# Mutating a nanobody against the toxin HigB-1

The target is HigB-1, the toxin of a bacterial toxin–antitoxin system, and the binder is a 115-residue nanobody. All structures and binding outcomes here are computed, not measured.

Target sequence: MIGSFKEGETGSLCRFYQYDELSGDIPMMITRQLRRKLSILAAASSERSLFQPRSNNYERLSGVLEGWSSIRINIQWRLIFRWREGVAYDVYLDPHKY

Starting nanobody: QVQLVESGGALVQPGGSLRLSCAASGFTIRNKLKRWYRQAPGKEREWVAGMENFRNTKSYEDSVKGRFTISRDDARNTVYLQMNSLKPEDTAVYYCNVLESPEYWGQGTQVTVSS

Structure prediction before any mutation:
Amino acid sequence: MIGSFKEGETGSLCRFYQYDELSGDIPMMITRQLRRKLSILAAASSERSLFQPRSNNYERLSGVLEGWSSIRINIQWRLIFRWREGVAYDVYLDPHKY
Amino acid sequence: QVQLVESGGALVQPGGSLRLSCAASGFTIRNKLKRWYRQAPGKEREWVAGMENFRNTKSYEDSVKGRFTISRDDARNTVYLQMNSLKPEDTAVYYCNVLESPEYWGQGTQVTVSS
Repeated sequence: MIGSFKEGETGSLCRFYQYDELSGDIPMMITRQLRRKLSILAAASSERSLFQPRSNNYERLSGVLEGWSSIRINIQWRLIFRWREGVAYDVYLDPHKY
Repeated sequence: QVQLVESGGALVQPGGSLRLSCAASGFTIRNKLKRWYRQAPGKEREWVAGMENFRNTKSYEDSVKGRFTISRDDARNTVYLQMNSLKPEDTAVYYCNVLESPEYWGQGTQVTVSS
């Protein structure tokens, strides 16, 4: 389940998820896959369920992002969040080179 | 004052149905993550069902999928848990939880499933 977004309810990611609103902060080329991944995150009930589909490439992050988790959108973009008791907190969109 | 009040817990036979209610006062639940938990005697509290506030996506613990349904009535500021095909292992105190800052809990309602 999604509990919160890092940039709040007025942030572009929350408005995209909730209202299908496009903004300049979200690359248009990823919007279809971003919607699918947000839907997967919203429907998830356990950390284990995020291992599927395998394209999520679920991982618990380390270093400066210790305590955060990620799922992959594509080769350049990921969703980052804190996972606790079935809920993703502080969800944000992160550009990441793989 | 902020308050969550659960109701609808009862003694019911296996295969029976119940609807639990959780009425909120002092805040609006429409824009909040809504959850049900349960605690059986001698066990840890476990998550049962949830509904996120952004698109109302529902999620369920595996053992209750297809039997339990979470729903809401925004006009009554209330969240529900419809429980069908009840089993003895569903016997527990059921708690309503609403994610806010801070997080709010109800006092619980007892559900007992036995012959």

The site spans the toxin's N-terminal stretch (Met1 to Phe5, and Glu9), helical residues Cys14, Tyr17, Gln18, Ala42 and Ala43, nearby Ser45, and a strand-and-loop patch of Arg84, Glu85, Val87 and Tyr89.

Numbering is sequential along each chain, with no antibody scheme. All mutations are in the nanobody's binding loops (CDRs), and each mutant is built on the parent, the best design so far.

## Phe54→Leu + Glu103→Asn

Is this mutant a stronger binder, a weaker one, or unchanged? It is predicted to be much weaker, and is dropped.

In the parent, Phe54 of CDR2 nestles among target Ile2, Gly3, Phe5, Cys14, Tyr17 and Gln18, while Glu103 of CDR3 only grazes target Arg84. The mutant has no reliable docked structure. Leucine may be too small to replace the ring, though the mutations are not tested separately.

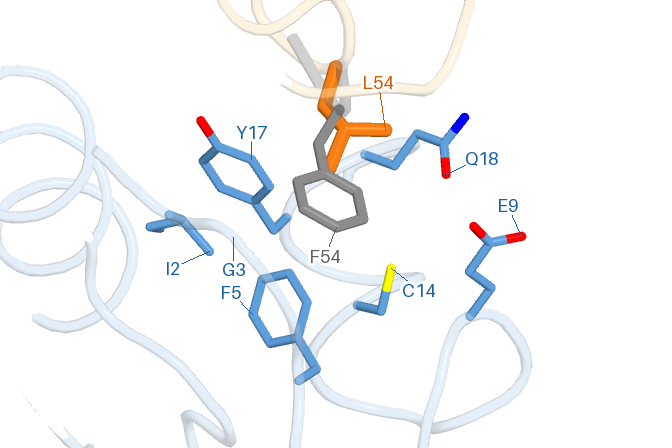
Phe54→Leu near target Phe5, Cys14, Tyr17 and Gln18, with the old side chain gray, the new one orange and target residues blue. Dashes in these pictures mark polar contacts in a single prediction; the text follows the consensus of the predictions, so the two can differ.

## Asn53→Ala + Thr57→Ile

How does this CDR2 pair compare with the parent? It is expected to outperform it, and becomes the new parent.

Asn53 hardly reaches the toxin, whereas Ala53 forms a backbone-to-backbone hydrogen bond with target Ile2. Ile57 gives up threonine's hydrogen bond to target Tyr17 but covers Ala43 as well as Ala42, a natural match for a nonpolar side chain. Binder Asn31 also gains hydrogen bonds to target Glu9 and Gln18. Either mutation could be responsible.

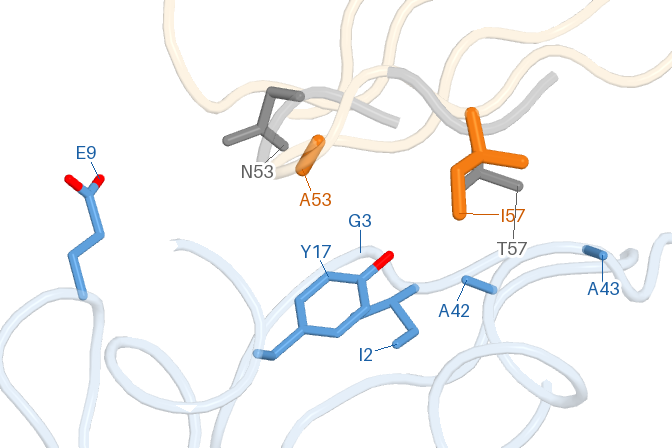
Thr57→Ile and Asn53→Ala near target Ile2, Tyr17, Ala42 and Ala43.

## Phe54→Leu + Ile57→Val

Does this pair gain affinity? No, predicted affinity falls sharply, and the parent stays.

Both side chains shrink, at Phe54's pocket and over target Ala42 and Ala43, and no dependable pose emerges. Leu54 has now fared badly with different partners, which casts suspicion on it.

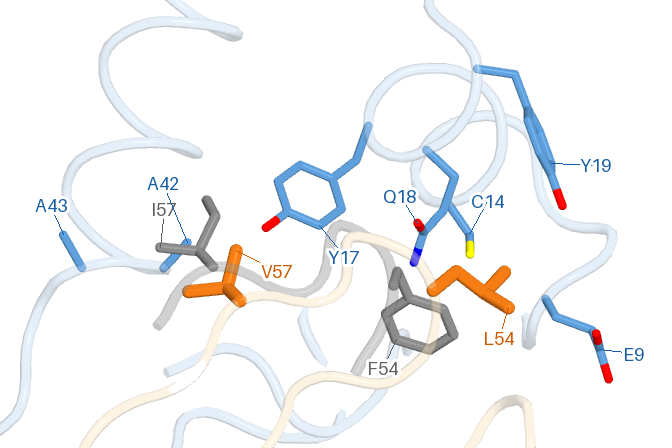
Phe54→Leu and Ile57→Val near target Cys14, Tyr17, Gln18, Ala42 and Ala43.

## Leu33→Met + Arg55→Lys

What outcome is expected relative to the parent? Binding is predicted to be impaired, so neither mutation is kept.

Met33 in CDR1 still touches target Met1 and Val87, and Lys55 in CDR2 still lies against target Tyr17 and Gln18. However, binder Trp47 loses target Met1 and Ser45, and binder Glu52 loses Met1. Perhaps the longer methionine disturbs the packing around the toxin's N-terminus.

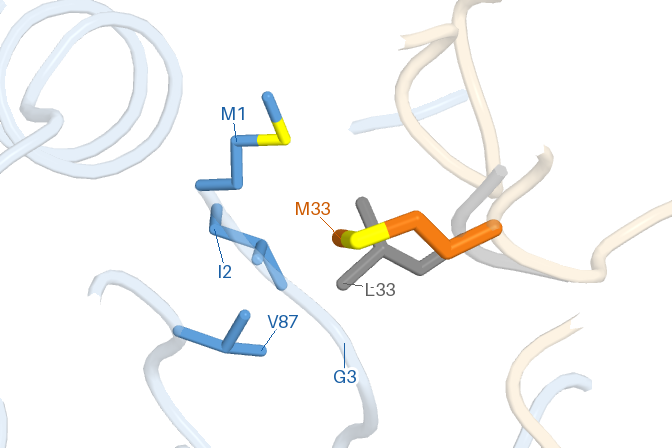
Leu33→Met beside target Met1, Ile2, Gly3 and Val87.

## Asn31→Asp + Phe54→Gln

Stronger, weaker or no change? The prediction is far weaker, and the mutant is discarded.

Asn31 of CDR1 hydrogen-bonds to target Glu9 and Gln18. Aspartate lacks its donor group and may repel Glu9, while glutamine puts a polar group in place of the Phe54 ring. With no trustworthy pose, both explanations remain inferences.

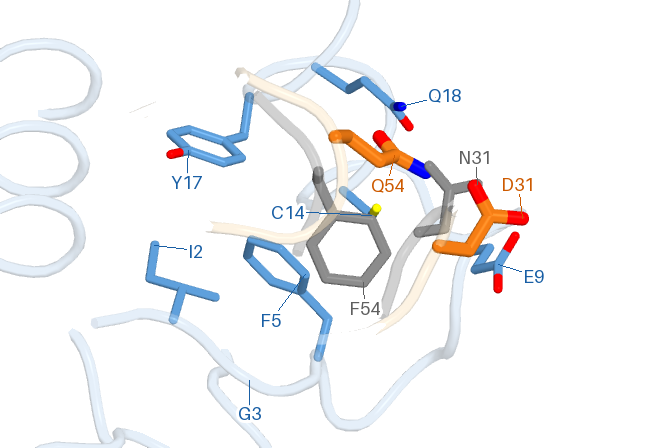
Phe54→Gln and Asn31→Asp laid onto the parent's pose, near target Phe5, Glu9, Tyr17 and Gln18.

## Arg55→Lys + Glu103→Asp

How does this mutant measure up to the parent? It is predicted to bind better, and both mutations carry forward.

Lys55 rests on target Tyr17 and Gln18 as arginine does, and neither acid at position 103 holds a steady contact here, so the contacts do not explain the gain. Lysine's presence in this mutant does suggest that Met33 caused the earlier loss.

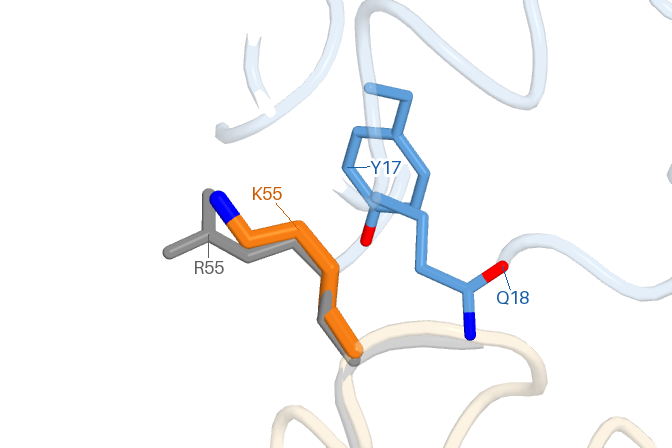
Arg55→Lys beside target Tyr17 and Gln18.

## Asn31→Thr + Arg35→Lys

Do these CDR1 mutations raise affinity? No, computed affinity drops steeply, and the parent stands.

Thr31 only brushes target Glu9, losing asparagine's hydrogen bonds to it and Gln18. Lys35 settles on target Met1, which arginine merely skims, but binder Glu52 loses target Met1 and Ala42. The missing hydrogen bonds are a plausible cause.

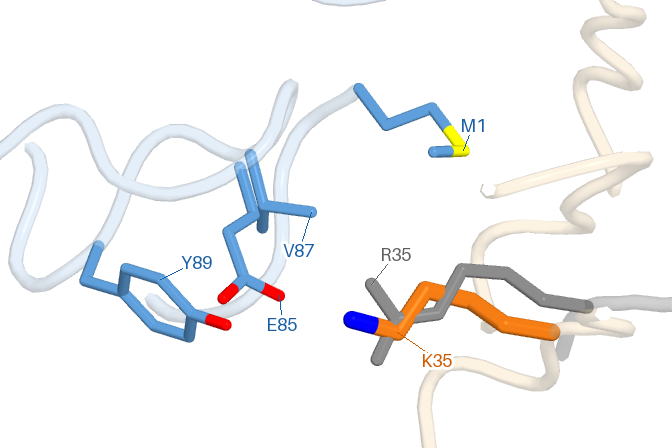
Arg35→Lys near target Met1, Glu85, Val87 and Tyr89.

## Gly50→Phe + Phe54→Ile

What should we expect from this CDR2 pair? Binding is expected to be severely impaired, and the pair is dropped.

No convincing complex forms. Gly50 lies just within reach of target Met1, where a ring may not fit, and branched isoleucine cannot reproduce the flat face of Phe54.

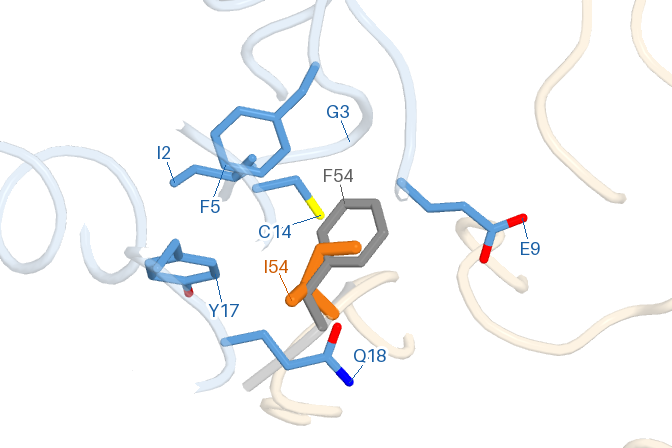
Phe54→Ile near target Phe5, Cys14, Tyr17 and Gln18.

## Leu99→Tyr + Glu100→Asp

Does this CDR3 pair bind more strongly, more weakly or the same? More strongly, by prediction, and it becomes the parent.

Leu99 touches target Gly3 and Tyr89, whereas Tyr99 touches only Tyr89. Position 100 has no lasting contact before or after, and binder Phe54 loses target Ile2. Packing between aromatic rings may help, but the contacts give no clear explanation.

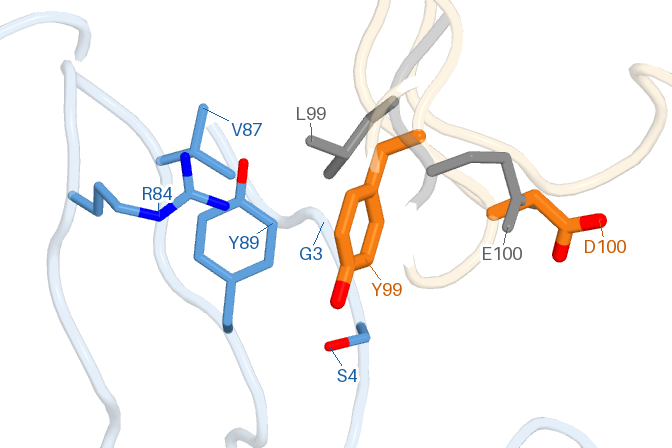
Leu99→Tyr and Glu100→Asp near target Gly3, Arg84, Val87 and Tyr89.

## Glu52→Pro + Lys55→Asn

How does this mutant fare against the parent? It is predicted to underperform by a wide margin, and is set aside.

Glu52 in CDR2 lies against target Met1, Ile2, Tyr17 and Ala42 and hydrogen-bonds to Tyr17. Proline cannot make that bond and may distort the loop, while Asn55 has less reach than lysine toward target Tyr17 and Gln18. The mutant's placement is uncertain.

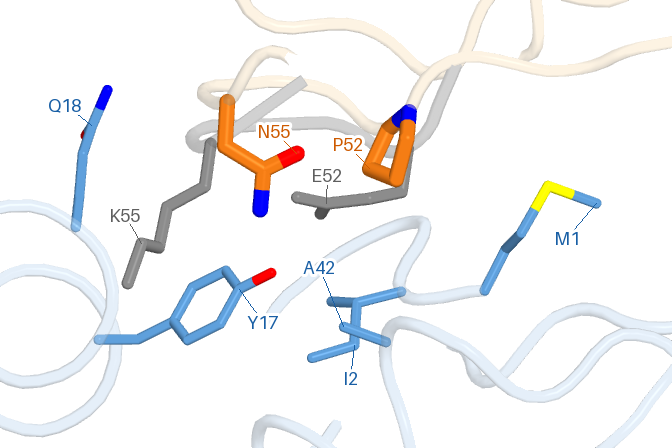
Glu52→Pro and Lys55→Asn laid onto the parent's pose, near target Met1, Ile2, Tyr17, Gln18 and Ala42.

## Phe54→Ser + Ile57→Thr

Is affinity gained here? No, a large loss is predicted, and the parent remains.

No reliable pose is found. Ile57 only lightly touches target Tyr17 and Ala42 in this parent, so the likelier cause is Ser54, which would leave the ring's pocket mostly empty.

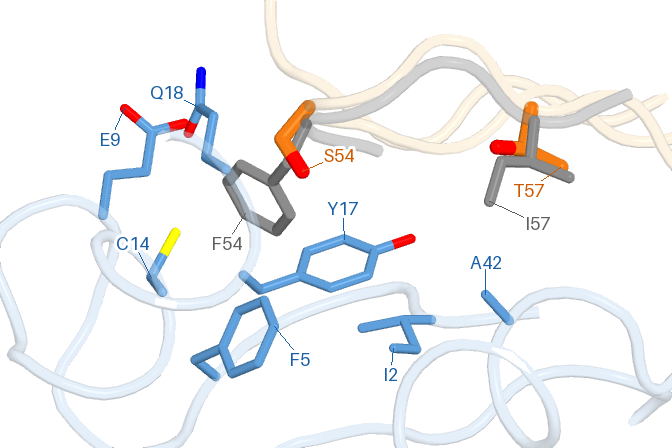
Phe54→Ser and Ile57→Thr near target Phe5, Cys14, Tyr17, Gln18 and Ala42.

## Glu52→Phe + Lys55→Gln

What is the expected effect on binding? It is computed to be much poorer, so the mutant is not kept.

Phe52 adds bulk and removes the hydrogen bond to target Tyr17, while Gln55 removes a positive charge beside the same helix. Without a credible pose, their effects are hard to separate.

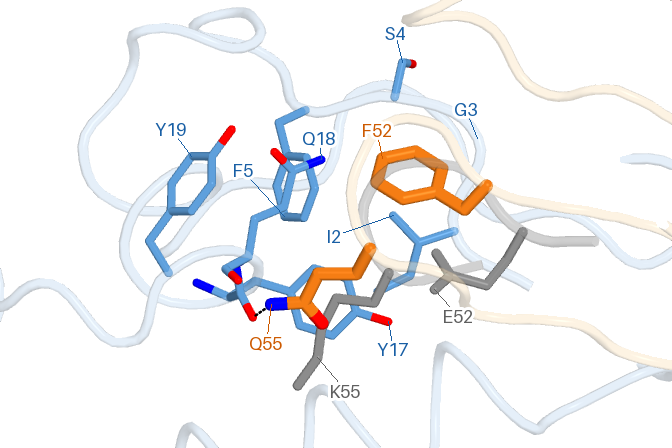
Glu52→Phe and Lys55→Gln near target Ile2, Phe5, Tyr17 and Gln18.

## Asn31→Glu + Glu52→Tyr

Which fits this mutant: stronger, weaker or unchanged? Much weaker is the prediction, and it is discarded.

It does not dock convincingly. Glu31 would bring a negative charge toward target Glu9, and Tyr52, although able to hydrogen-bond, may be too bulky for glutamate's place between target Met1 and Tyr17.

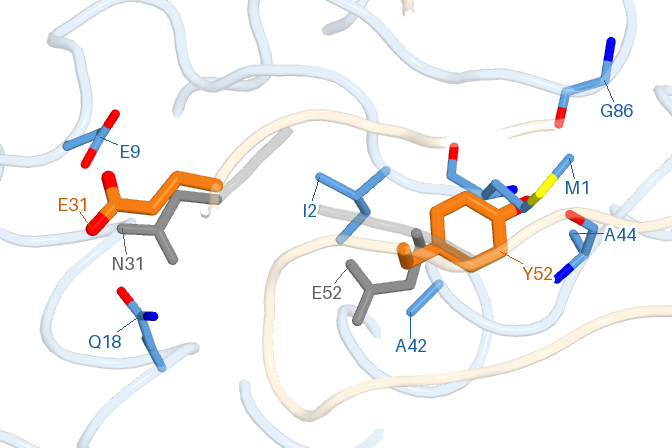
Glu52→Tyr and Asn31→Glu laid onto the parent's pose, near target Met1, Ile2, Glu9, Gln18 and Ala42.

## Met51→Ala + Asn56→Gly

How does this CDR2 pair compare with the parent? It is expected to do better, and takes over as parent.

Position 51 only skims target Met1 and position 56 has no steady contact, before or after. Elsewhere, binder Ile57 regains its packing on target Ala42 and Ala43, and binder Arg35 meets target Val87, though Phe54 loses target Ser4. The smaller residues may help indirectly by letting the loop settle.

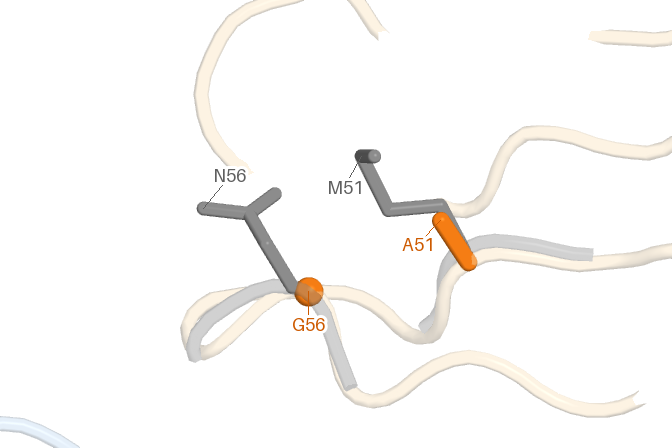
Met51→Ala and Asn56→Gly, with no target residue close enough to draw.

## Asn31→Arg + Leu33→Val

Does this CDR1 pair improve affinity? No, modelled affinity is far lower, and the parent is retained.

Arg31 forms a salt bridge with target Glu9 but gives up the hydrogen bond to Gln18. The shorter Val33 keeps target Met1 and Val87 while losing Gly3 and Tyr89. Binder Phe54 also loses its backbone hydrogen bond to target Gln18. The new charge pair apparently cannot offset these losses.

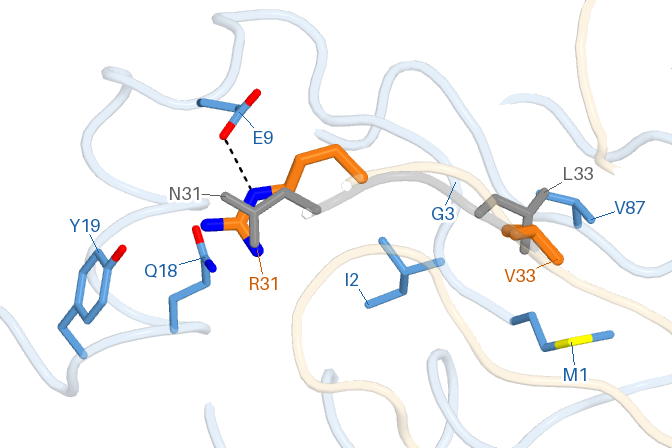
Leu33→Val and Asn31→Arg near target Met1, Gly3, Glu9, Gln18 and Val87.

## Gly50→Asn + Glu52→Gln

What outcome is likely for this pair? Predicted binding is greatly impaired, and the pair is dropped.

No dependable complex emerges. Gln52 keeps glutamate's shape but loses its charge, which may weaken the hydrogen bond to target Tyr17. Alternatively, Asn50 may crowd target Met1.

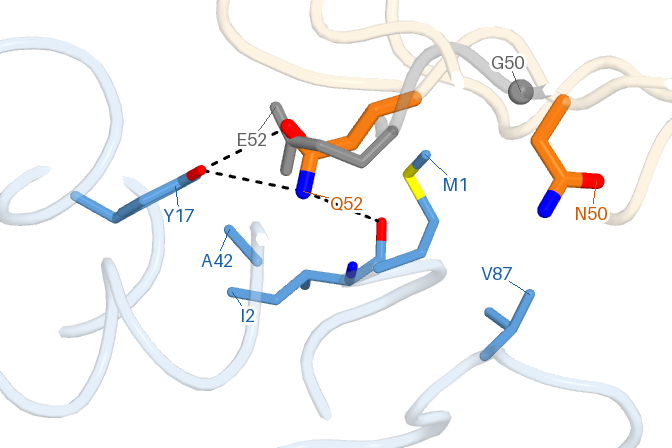
Glu52→Gln and Gly50→Asn near target Met1, Ile2, Tyr17 and Ala42.

## Arg35→Ile + Glu52→Met

Is this a stronger, weaker or equal binder? It is computed to be much weaker, so the parent stays.

The nanobody shifts on the toxin. Ile35 touches target Met1 as well as Val87, and Met52 leaves target Tyr17 to lie on Ile2, Gly3 and Phe5. Framework Arg45 gains a salt bridge with target Glu85, but binder Asn31 loses its hydrogen bonds. Glu52's link to Tyr17 may help hold the original orientation.

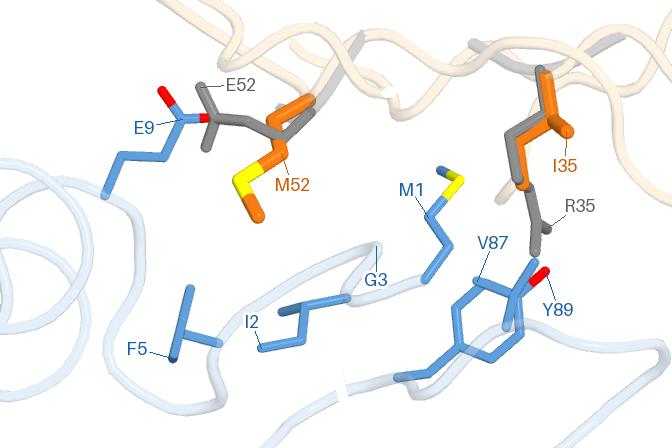
Glu52→Met and Arg35→Ile, with the parent laid onto the new pose, near target Met1, Ile2, Phe5 and Val87.

## Phe54→Asn + Tyr99→Phe

How does this mutant stand against the parent? It is predicted to fall far short, and is rejected.

Asn54 hydrogen-bonds to target Gln18 and still touches Tyr17, but loses Phe5, Glu9 and Cys14. Phe99 spreads from target Tyr89 onto Gly3, Arg84 and Val87, while binder Asp103 comes near the like-charged target Glu85. Broader CDR3 packing seems not to compensate for the vacated pocket.

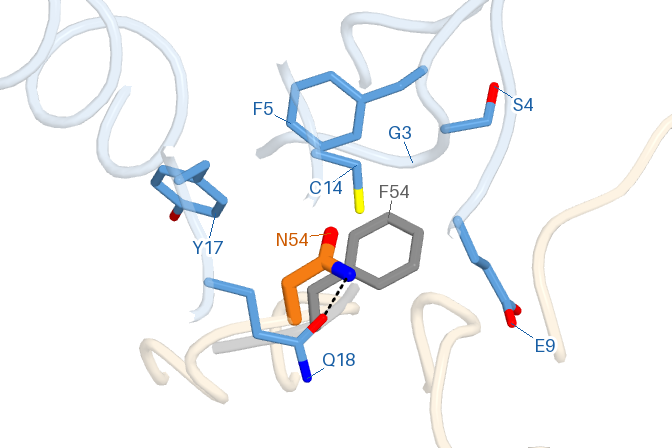
Phe54→Asn near target Phe5, Glu9, Cys14, Tyr17 and Gln18.

## Tyr99→Trp + Asp103→Lys

Do these CDR3 mutations add affinity? No, they are predicted to reduce it, and the parent is kept.

In this parent, Tyr99 rests on target Tyr89 and Asp103 forms a salt bridge with target Arg84. Neither replacement keeps a steady contact. Tryptophan may be too large, and lysine would repel Arg84.

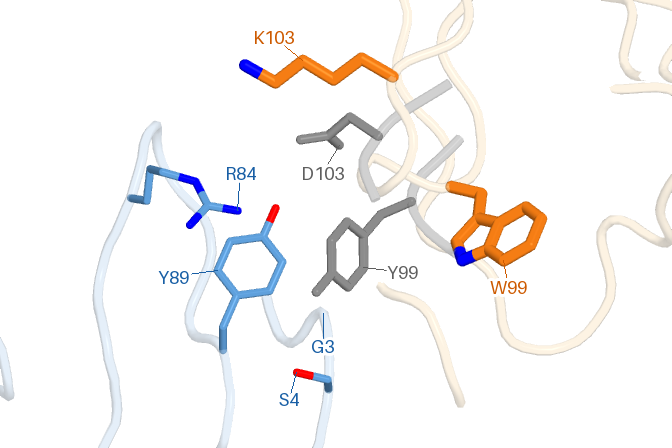
Tyr99→Trp and Asp103→Lys near target Gly3, Ser4, Arg84 and Tyr89.

## What HigB-1 wants from a binder

The best design carries Met51→Ala + Asn53→Ala + Arg55→Lys + Asn56→Gly + Thr57→Ile + Leu99→Tyr + Glu100→Asp + Glu103→Asp. It is predicted to bind far better than the start, with a confidently modelled interface.

Final nanobody: QVQLVESGGALVQPGGSLRLSCAASGFTIRNKLKRWYRQAPGKEREWVAGAEAFKGIKSYEDSVKGRFTISRDDARNTVYLQMNSLKPEDTAVYYCNVYDSPDYWGQGTQVTVSS

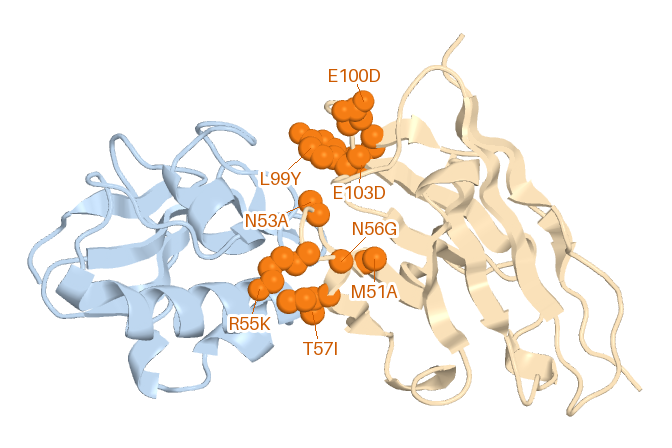
The final complex, with the target pale blue, the binder pale orange and side chains that differ from the start as orange spheres.

Because the mutations come in pairs, preferences at single positions are inferences. In CDR2, the predictions favor the Phe54 ring among target Phe5, Cys14, Tyr17 and Gln18, and Glu52's carboxylate hydrogen-bonded to target Tyr17. Around them, they favor small residues at 50, 51, 53 and 56, Lys55 along the target helix, and nonpolar Ile57 over target Ala42 and Ala43.

In CDR1, they favor the neutral amide of Asn31 linking target Glu9 and Gln18, with Leu33 and Arg35 against target Val87. In CDR3, they favor Tyr99 on target Tyr89 and an acid at 103 facing target Arg84. Binder Tyr37, Trp47 and Ser59 also contact the toxin but are untested.

The predictions argue against replacing Asn31, Glu52 or Phe54, even conservatively, since every such mutant fares far worse. They also discourage adding bulk at 50, resizing Leu33, or placing a positive charge opposite target Arg84.